# Exploring an antibody interface with a Pedobacter CSD protein

On the CSD domain-containing protein from Pedobacter, a patch of strands and loops places acidic side chains beside exposed aromatic rings and leucines. An antibody Fv is modelled covering this surface with its heavy and light variable domains, VH and VL.

Target sequence: MRKGTIIHIDQSVGFGFIQDENEQEITFCLNLNENLSAGDLVEFKIELTAYGLTATNLRLLLHI

Starting Fv: VH: QVQLVQSGAEVKKPGASVKVSCKASGYTFTKYFIHWVRQAPGQGLEWMGYILPSSGYTKYNEKFKGKATMTSDTSASTAYMELSSLRSDDTAVYYCARFYIKEKKFDYWGQGTTVTVSS VL: DIVMTQSPSTLSASVGDRVTITCKASQSLGKLLAWYQQKPGKAPKLLISDASTLQSGVPSRFSGSGSGTEFTLTISSLQPDDFATYFCQQNVSQSTTFGQGTKLEIK

A model of the two together, with the target as the first chain:
């Protein structure tokens, strides 16, 4: 599991963006059951999916 | 029909700037990325960065940070890229391309804008 | 950054030949690789997505194969319209990268 901060959520394309501890940008798919915002600290796995390297299994650690 | 139409060729002197436009039609402009790719004479394709028109969110190739500034005007369905402090090695063809994130592909490209930087 | 290396850099061939172009990646792409054709003065044209999915309007003599770190583009019977430069592109990372290109020339 890795940690990072959500830096942007874009509803129009259906994806969010995380900056990890090494300042690398990683995308995640938005879904209906998430209540996530930019600034939130999350834990996640990086997996190779149909959308490329994406963050999965997001778990909120600190809500801002 | 999806179409990306870029502004015309530019001849510039070193130190000048140029702003290239990319007008989109035939699709919902705010639902797709616009990427910029350059090709220097006799060279391959080099990714410069992208913009999400819905929000103005950008990501730049580190090589072009400080050189390129990407913007968009959603009311005009137009993306822009400004190159500052032009040098002779900025001479290239600059392409905009629509990125379809759900299939991870560049499905439509502009015709290219030639920028020539010479004394 | 994911480094994409094509071989050969230049390929001379005749009409009717079978040609194969190879693309190698510095890390696994799964199947997230695309092939483009580019003619002089023109924008790149997408031929193949997801390593092997032929795009609409692309002749069936074009095919792609591979996964992981090694991929091939094959033209089964070369036509005059096929003399161009070909690029592979990885779609795994947000900072996408292209191979350096393979120029396919008439022999």
């Amino acid at each position: 599991m890795r940690k990072g901060t959500i830096i942007h959520i874009d509803q129009s394309v259906g994806f969010g963006f995380i900056q990890d501890e090494n300042e690398q940008e990683i995308t995640f798919c938005l879904n209906l059951n998430e209540n996530l915002s930019a600034g939130d600290l999350v834990e996640f796995k990086i997996e190779l999916t149909a959308y490329g390297l994406t963050a999965t299994n997001l778990r909120l650690l600190l809500h801002i | 029909q999806v179409q990306l139409v870029q502004s015309g060729a530019e001849v510039k002197k070193p130190g000048a700037s140029v702003k290239v436009s990319c007008k989109a039609s035939g699709y919902t402009f705010t639902k797709y990325f616009i990427h910029w790719v350059r090709q220097a004479p006799g060279q391959g394709l080099e990714w410069m960065g992208y913009i999400l028109p819905s929000s103005g969110y950008t990501k730049y190739n580190e090589k072009f940070k400080g050189k390129a500034t990407m913007t968009s005007d959603t009311s005009a369905s137009t993306a822009y890229m400004e190159l500052s402090s032009l040098r002779s090695d900025d001479t290239a063809v600059y392409y905009c391309a629509r990125f379809y994130i759900k299939e991870k592909k560049f499905d439509y490209w502009g015709q290219g804008t030639t920028v020539t930087v010479s004394s | 950054d994911i480094v994409m290396t094509q071989s050969p850099s230049t390929l001379s061939a005749s009409v009717g030949d079978r040609v194969t172009i190879t693309c190698k990646a510095s890390q696994s792409l799964g199947k997230l690789l695309a092939w483009y054709q580019q003619k002089p003065g023109k924008a790149p044209k997408l031929l193949i997505s997801d390593a092997s999915t032929l795009q609409s309007g692309v002749p069936s003599r074009f095919s792609g194969s591979g996964s992981g770190t090694e991929f091939t583009l094959t033209i089964s019977s070369l036509q005059p319209d096929d003399f161009a430069t070909y690029f592979c592109q990885q779609n795994v990372s947000q900072s996408t990268t292209f191979g350096q290109g393979t120029k396919l020339e008439i022999k």

All structures and binding outcomes here are computational predictions, and none has been measured. Numbering runs sequentially along each chain. Antibody residues carry a VH or VL prefix, and unprefixed residues belong to the target. Each mutant is built from and compared with the working design, the best one so far.

## What happens with VH Tyr50 to Arg and VL Leu29 to Phe?

The mutant scores below the starting design. VH Tyr50 originally hydrogen-bonds to the target's Glu25, while VL Leu29 grazes Leu48. Arginine could in principle pair with glutamate, but the mutant cannot be placed reliably on the target, so there is no evidence that it does. Either substitution could be responsible.

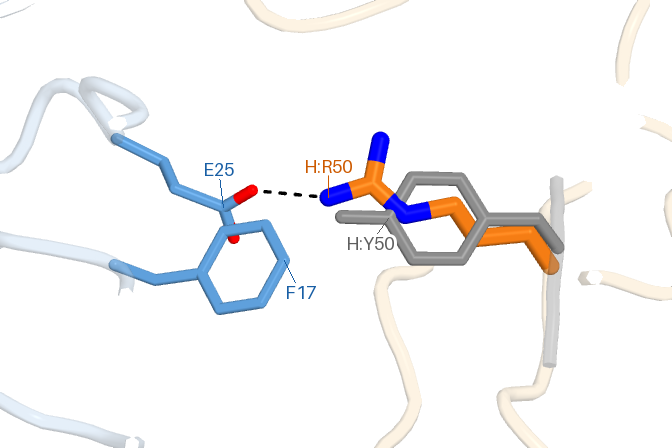
VH Tyr50 to Arg near Phe17 and Glu25, with the old side chain gray, the new one orange and target residues blue. Dashes in these pictures mark polar contacts in a single prediction; the text counts only contacts that most of the models share.

## How do VH Tyr50 to Leu and VH Ser54 to Ala fare?

This pair scores far below the working design. It removes the hydroxyls that hydrogen-bond to two target acids, Glu25 from VH Tyr50 and Asp10 from VH Ser54. The new arrangement is uncertain, but neither replacement side chain can donate a hydrogen bond, which may explain the drop.

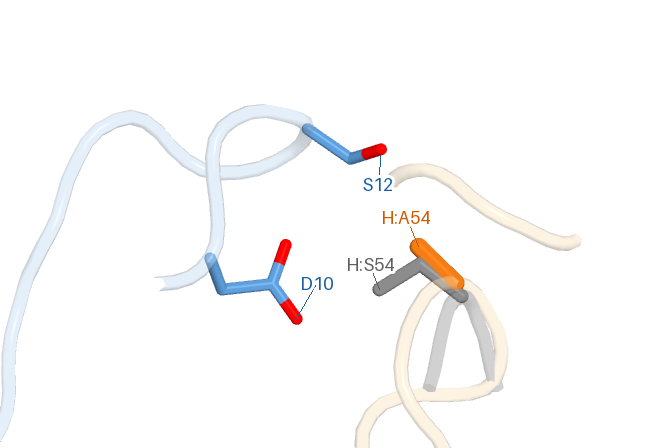
VH Ser54 to Ala, overlaid on the earlier pose beside target Asp10 and Ser12.

## What does VH Tyr57 to Asn do?

Alone, it scores far below the working design. VH Tyr57 lies against His8, Phe17 and Glu25, and also hydrogen-bonds to Glu25. Asparagine is polar but much shorter and has no ring. No dependable complex emerges, suggesting that the tyrosine helps seat the antibody.

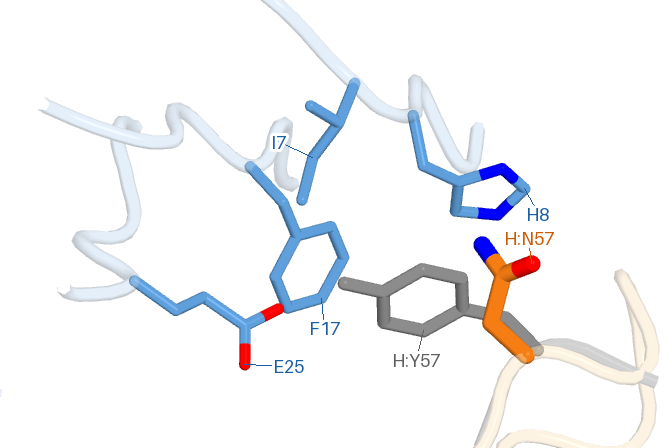
VH Tyr57 to Asn, overlaid on the earlier pose with target Ile7, His8, Phe17 and Glu25.

## What about VH Tyr57 to Gln?

Glutamine also scores far below the working design, again without a clear binding geometry. It reaches farther than asparagine, yet offers no broad face to His8 and Phe17. Together, these single substitutions imply that hydrogen-bonding ability alone is not enough here.

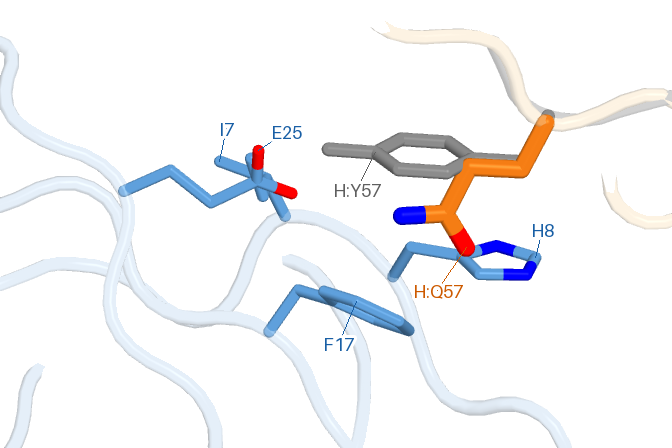
VH Tyr57 to Gln, overlaid on the earlier pose with target Ile7, His8, Phe17 and Glu25.

## How does VL Val92 to Ile compare?

It scores level with the working design and is not kept. Both side chains nestle against Leu48 and Leu53, and the backbone-to-backbone hydrogen bond with Leu53 persists. This hydrophobic patch seems to accommodate the extra carbon, although VL Leu32 loses its packing against Ala50.

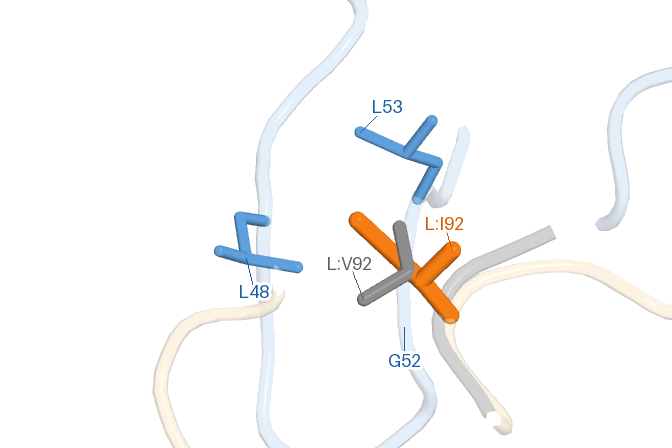
VL Val92 to Ile beside target Leu48, Gly52 and Leu53.

## What comes of VH Leu52 to Phe, VH Lys59 to Tyr and VL Gln27 to Ile?

The combination scores far below the working design. Beforehand, VH Leu52 fits against Asp10, Val13 and Phe17, VH Lys59 forms a salt bridge with Glu25, and VL Gln27 makes no lasting contact. Crowding by phenylalanine or loss of the positive charge could hurt, but the mutant's placement is too uncertain to tell.

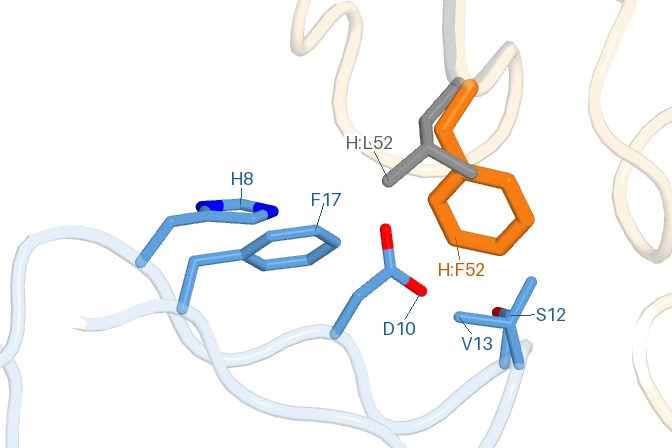
VH Leu52 to Phe, overlaid on the earlier pose among target His8, Asp10, Ser12, Val13 and Phe17.

## Where do VH Ser54 to Thr, VH Ile101 to Phe and VL Gln27 to Thr lead?

The result scores below the working design, and its contacts are unresolved. Threonine adds a methyl beside the hydroxyl that VH Ser54 offers Asp10, while phenylalanine enlarges VH Ile101 where it meets Phe15. Both preserve the general chemistry, so shape may be the difficulty, though an effect from replacing VL Gln27 cannot be excluded.

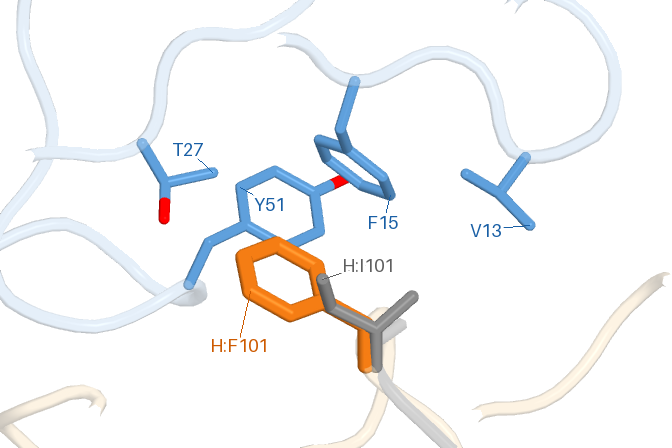
VH Ile101 to Phe near target Val13, Phe15, Thr27 and Tyr51.

## What follows from VH Lys31 to Gln and VH Ser54 to Leu?

Together they score far below the working design. VH Lys31 only brushes Ser12 and Val13, whereas VH Ser54 hydrogen-bonds to Asp10. Putting a bulky, nonpolar leucine beside that acid is a plausible cause, but there is no trustworthy model of the new interface to confirm it.

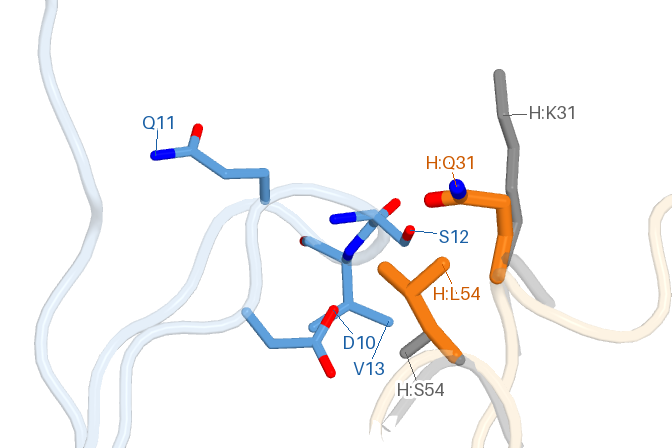
VH Lys31 to Gln and VH Ser54 to Leu, overlaid on the earlier pose with target Asp10, Gln11, Ser12 and Val13.

## What is the effect of VL Gln94 to Thr?

This mutant scores above the starting Fv and becomes the working design. The glutamine rests against Thr27, while the shorter threonine contacts Glu25 and hydrogen-bonds to it. That acid already has VH partners, and adding a donor from VL probably accounts for the predicted gain.

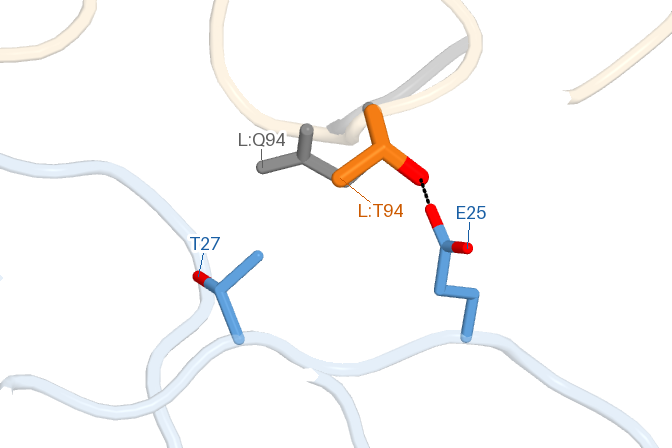
VL Gln94 to Thr with target Glu25 and Thr27.

## How do VH Thr30 to Ile, VH Tyr50 to Asp and VH Leu52 to Ile combine?

They score below the working design. VH Ile52 preserves the leucine's contacts, and Ser12 gains hydrogen bonds from VH Ser54 and the backbone of VH Ile30. However, VH Ser54 releases Asp10, and VH Tyr57 loses a contact with Ile7.

VH Asp50 makes no stable contact, and Glu25 loses its bonds to both the former tyrosine and VL Thr94. Swapping a donor for a negative charge near this glutamate is a likely liability, though it is not tested alone.

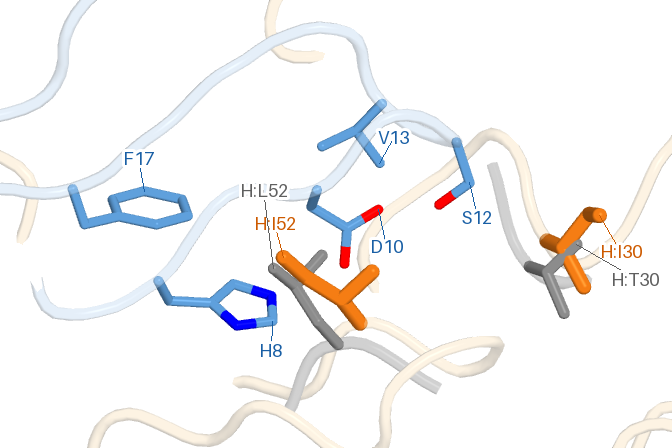
VH Leu52 to Ile and VH Thr30 to Ile near target His8, Asp10, Ser12, Val13 and Phe17.

## What changes with VL Leu29 to Val?

Valine scores below the working design. Either residue only skims Leu48. Nearby, VL Val92 gains packing against Gly52 and VL Leu32 loses it against Ala50. That same loss accompanies the neutral VL Val92 to Ile mutant, so the contacts do not readily explain this result.

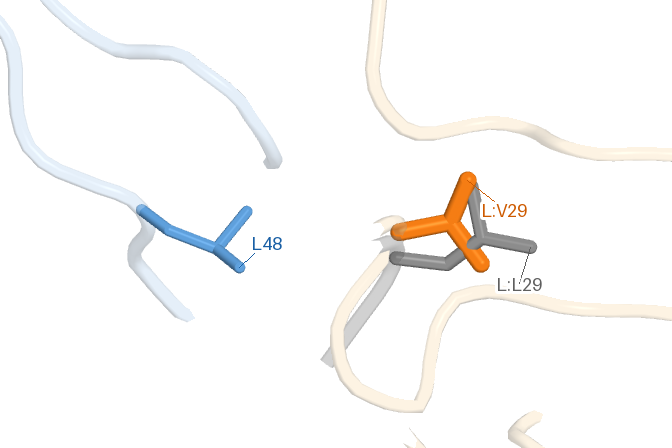
VL Leu29 to Val beside target Leu48.

## What do VH Lys104 to Gln, VL Val92 to Ile and VL Ser93 to Thr do together?

The trio scores above the working design, and all three carry forward. VH Gln104 retains the lysine's packing against Tyr51 and its hydrogen bond to that residue's backbone. VL Ile92 still holds Leu48 and Leu53, VL Thr93 picks up a faint contact with Leu53, and VL Leu32 eases away from Ala50. These small shifts single out no clear source of the gain.

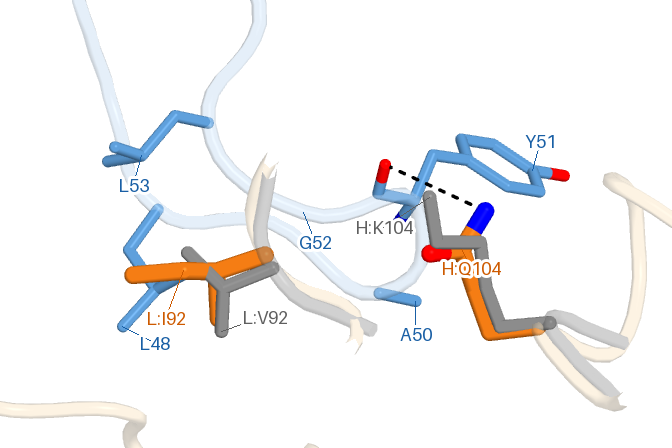
VL Val92 to Ile and VH Lys104 to Gln with target Leu48, Ala50, Tyr51, Gly52 and Leu53.

## How about VH Lys31 to Leu, VH Tyr57 to His and VL Ile92 to Trp?

This mutant scores far below the working design and has no well-defined fit. Histidine keeps a ring but lacks the hydroxyl with which VH Tyr57 reaches Glu25. Tryptophan may be too large to sit against Leu48 and Leu53. Both look more suspect than replacing the peripheral VH Lys31, but their effects cannot be separated.

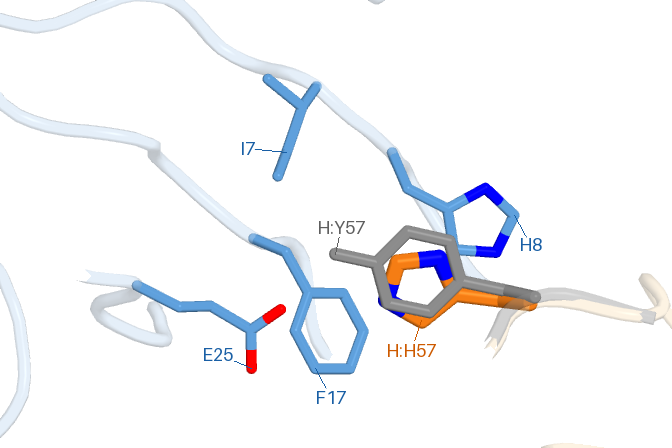
VH Tyr57 to His, overlaid on the earlier pose with target Ile7, His8, Phe17 and Glu25.

## What happens with VH Tyr100 to Gln and VH Lys102 to Gly?

The double mutant scores above the working design and takes its place. VH Gln100 lightly touches Val13, where the tyrosine has no consistent contact. VH Gly102 skims Ala50 and Tyr51 rather than the lysine's Val13 and Tyr51.

Elsewhere, VH Ile101 gains packing against Tyr51, and Ser12 gains hydrogen bonds from VH Ser54 and the VH Thr30 backbone. VH Gln104 loses its bond to the Tyr51 backbone. Trimming two large side chains may let this loop and its neighbors settle more favorably.

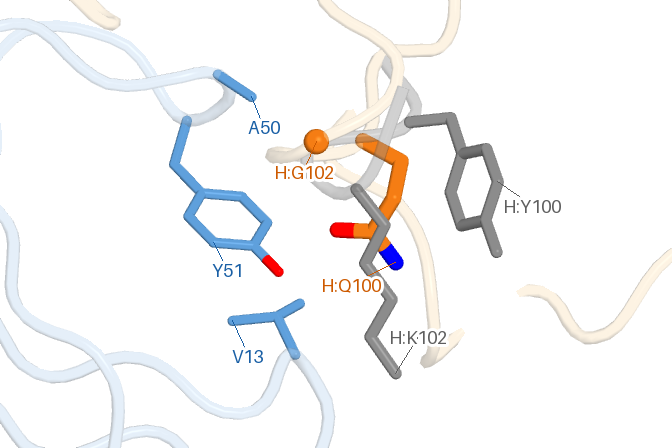
VH Lys102 to Gly and VH Tyr100 to Gln near target Val13, Ala50 and Tyr51.

## How does VH Gln104 to Lys fare?

The reversion scores below the working design. Lysine keeps the contact with Tyr51 and restores the hydrogen bond to its backbone, but VH Thr30 and VH Ser54 both lose their bonds to Ser12. This isolates a preference for glutamine in the current background, and shows that recovering a local bond need not improve the whole interface.

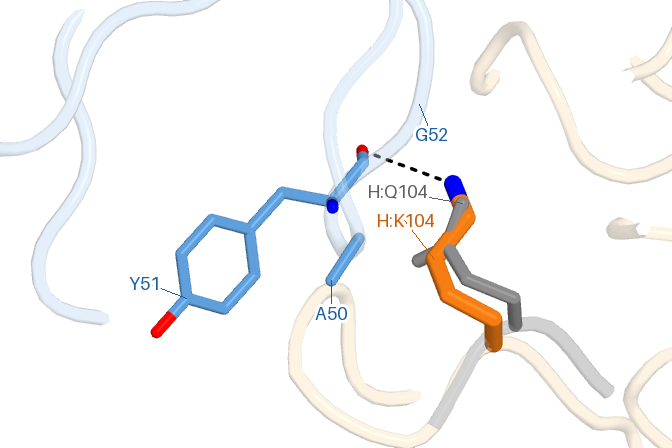
VH Gln104 to Lys beside target Ala50, Tyr51 and Gly52.

## What does VH Ser54 to Gly do?

It scores about the same as the working design, which keeps its serine. Glycine makes no persistent contact, and Ser12 loses its bonds to both the serine and the VH Thr30 backbone. These bonds therefore seem dispensable, which cautions against using them to explain earlier outcomes. Nor is a missing hydroxyl here likely to be the whole story for the alanine and leucine mutants.

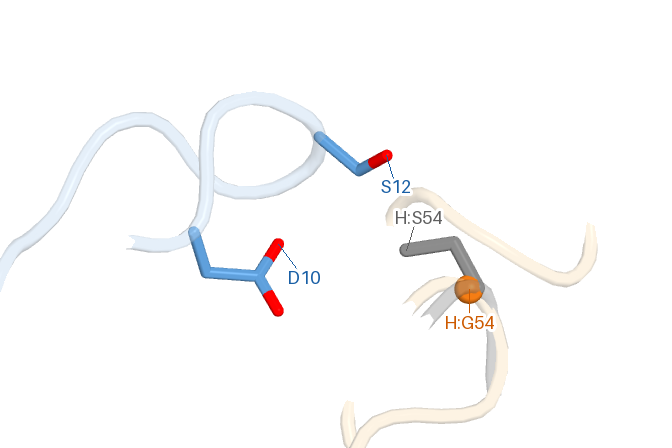
VH Ser54 to Gly near target Asp10 and Ser12.

## What comes of VH Ser55 to Thr and VL Leu32 to Glu?

The pair scores far below the working design, with no reliable orientation on the target. VH Ser55 hydrogen-bonds to His8 and Asp10, an arrangement that an added methyl could disturb. VL Leu32 lightly borders Leu48, Thr49, Ala50 and Gly52, which offer glutamate no positive partner. Either change, or both, could be costly.

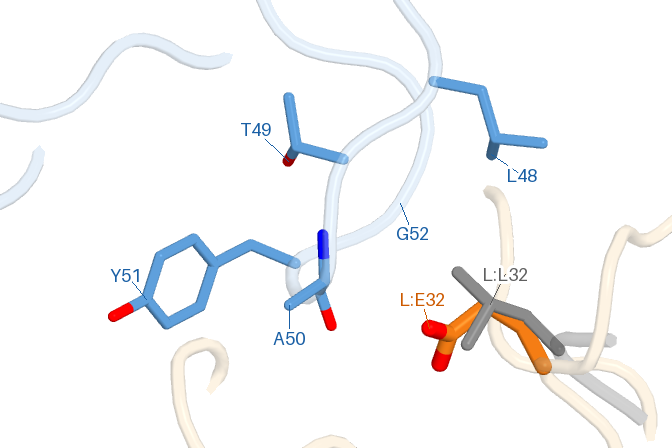
VL Leu32 to Glu beside target Leu48, Thr49, Ala50, Tyr51 and Gly52.

## The resulting design

The best design combines VH Tyr100 to Gln, VH Lys102 to Gly and VH Lys104 to Gln with VL Val92 to Ile, VL Ser93 to Thr and VL Gln94 to Thr. It scores far above the start, with moderate confidence in its predicted interface.

Final Fv: VH: QVQLVQSGAEVKKPGASVKVSCKASGYTFTKYFIHWVRQAPGQGLEWMGYILPSSGYTKYNEKFKGKATMTSDTSASTAYMELSSLRSDDTAVYYCARFQIGEQKFDYWGQGTTVTVSS VL: DIVMTQSPSTLSASVGDRVTITCKASQSLGKLLAWYQQKPGKAPKLLISDASTLQSGVPSRFSGSGSGTEFTLTISSLQPDDFATYFCQQNITTSTTFGQGTKLEIK

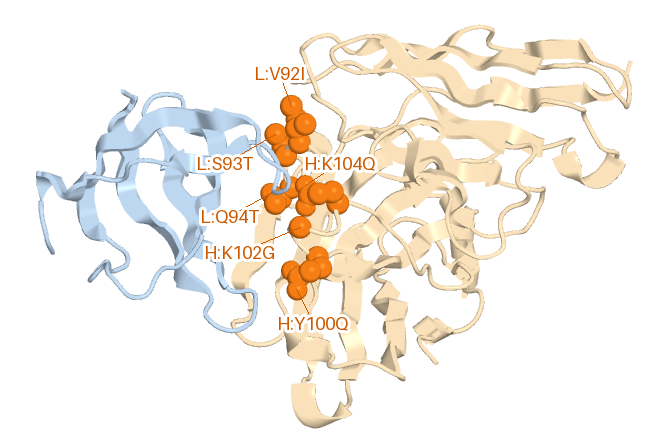
The final complex, with the target pale blue, the binder pale orange and side chains that differ from the start as orange spheres.

## What this target wants from a binder

The predictions favor hydrogen-bond donors around Glu25, supplied by VH Tyr50, VH Tyr57 and VL Thr94, with VH Lys59 alongside. Single substitutions support VL Thr94 and especially VH Tyr57, whose ring also covers His8 and Phe17. The small, polar VH Ser55 engages His8 and Asp10, while VH Ser54 can give way to glycine.

On the hydrophobic patches, the favored design sets VH Phe33 and VH Leu52 against Val13 and Phe17, and VH Ile101 against Phe15 and Tyr51. A branched aliphatic residue, VL Val92 or VL Ile92, suits Leu48 and Leu53. The predictions also prefer VH Gln104 to lysine beside Tyr51, the trimmed VH Gln100 and VH Gly102 as a pair, and VL Leu29 to valine.

They argue most clearly against replacing VH Tyr57 with an amide side chain. More tentatively, since the evidence comes from combined substitutions, they discourage acids near Glu25 or the loop around Ala50, extra bulk near Asp10, and large aromatics where aliphatic side chains already fit.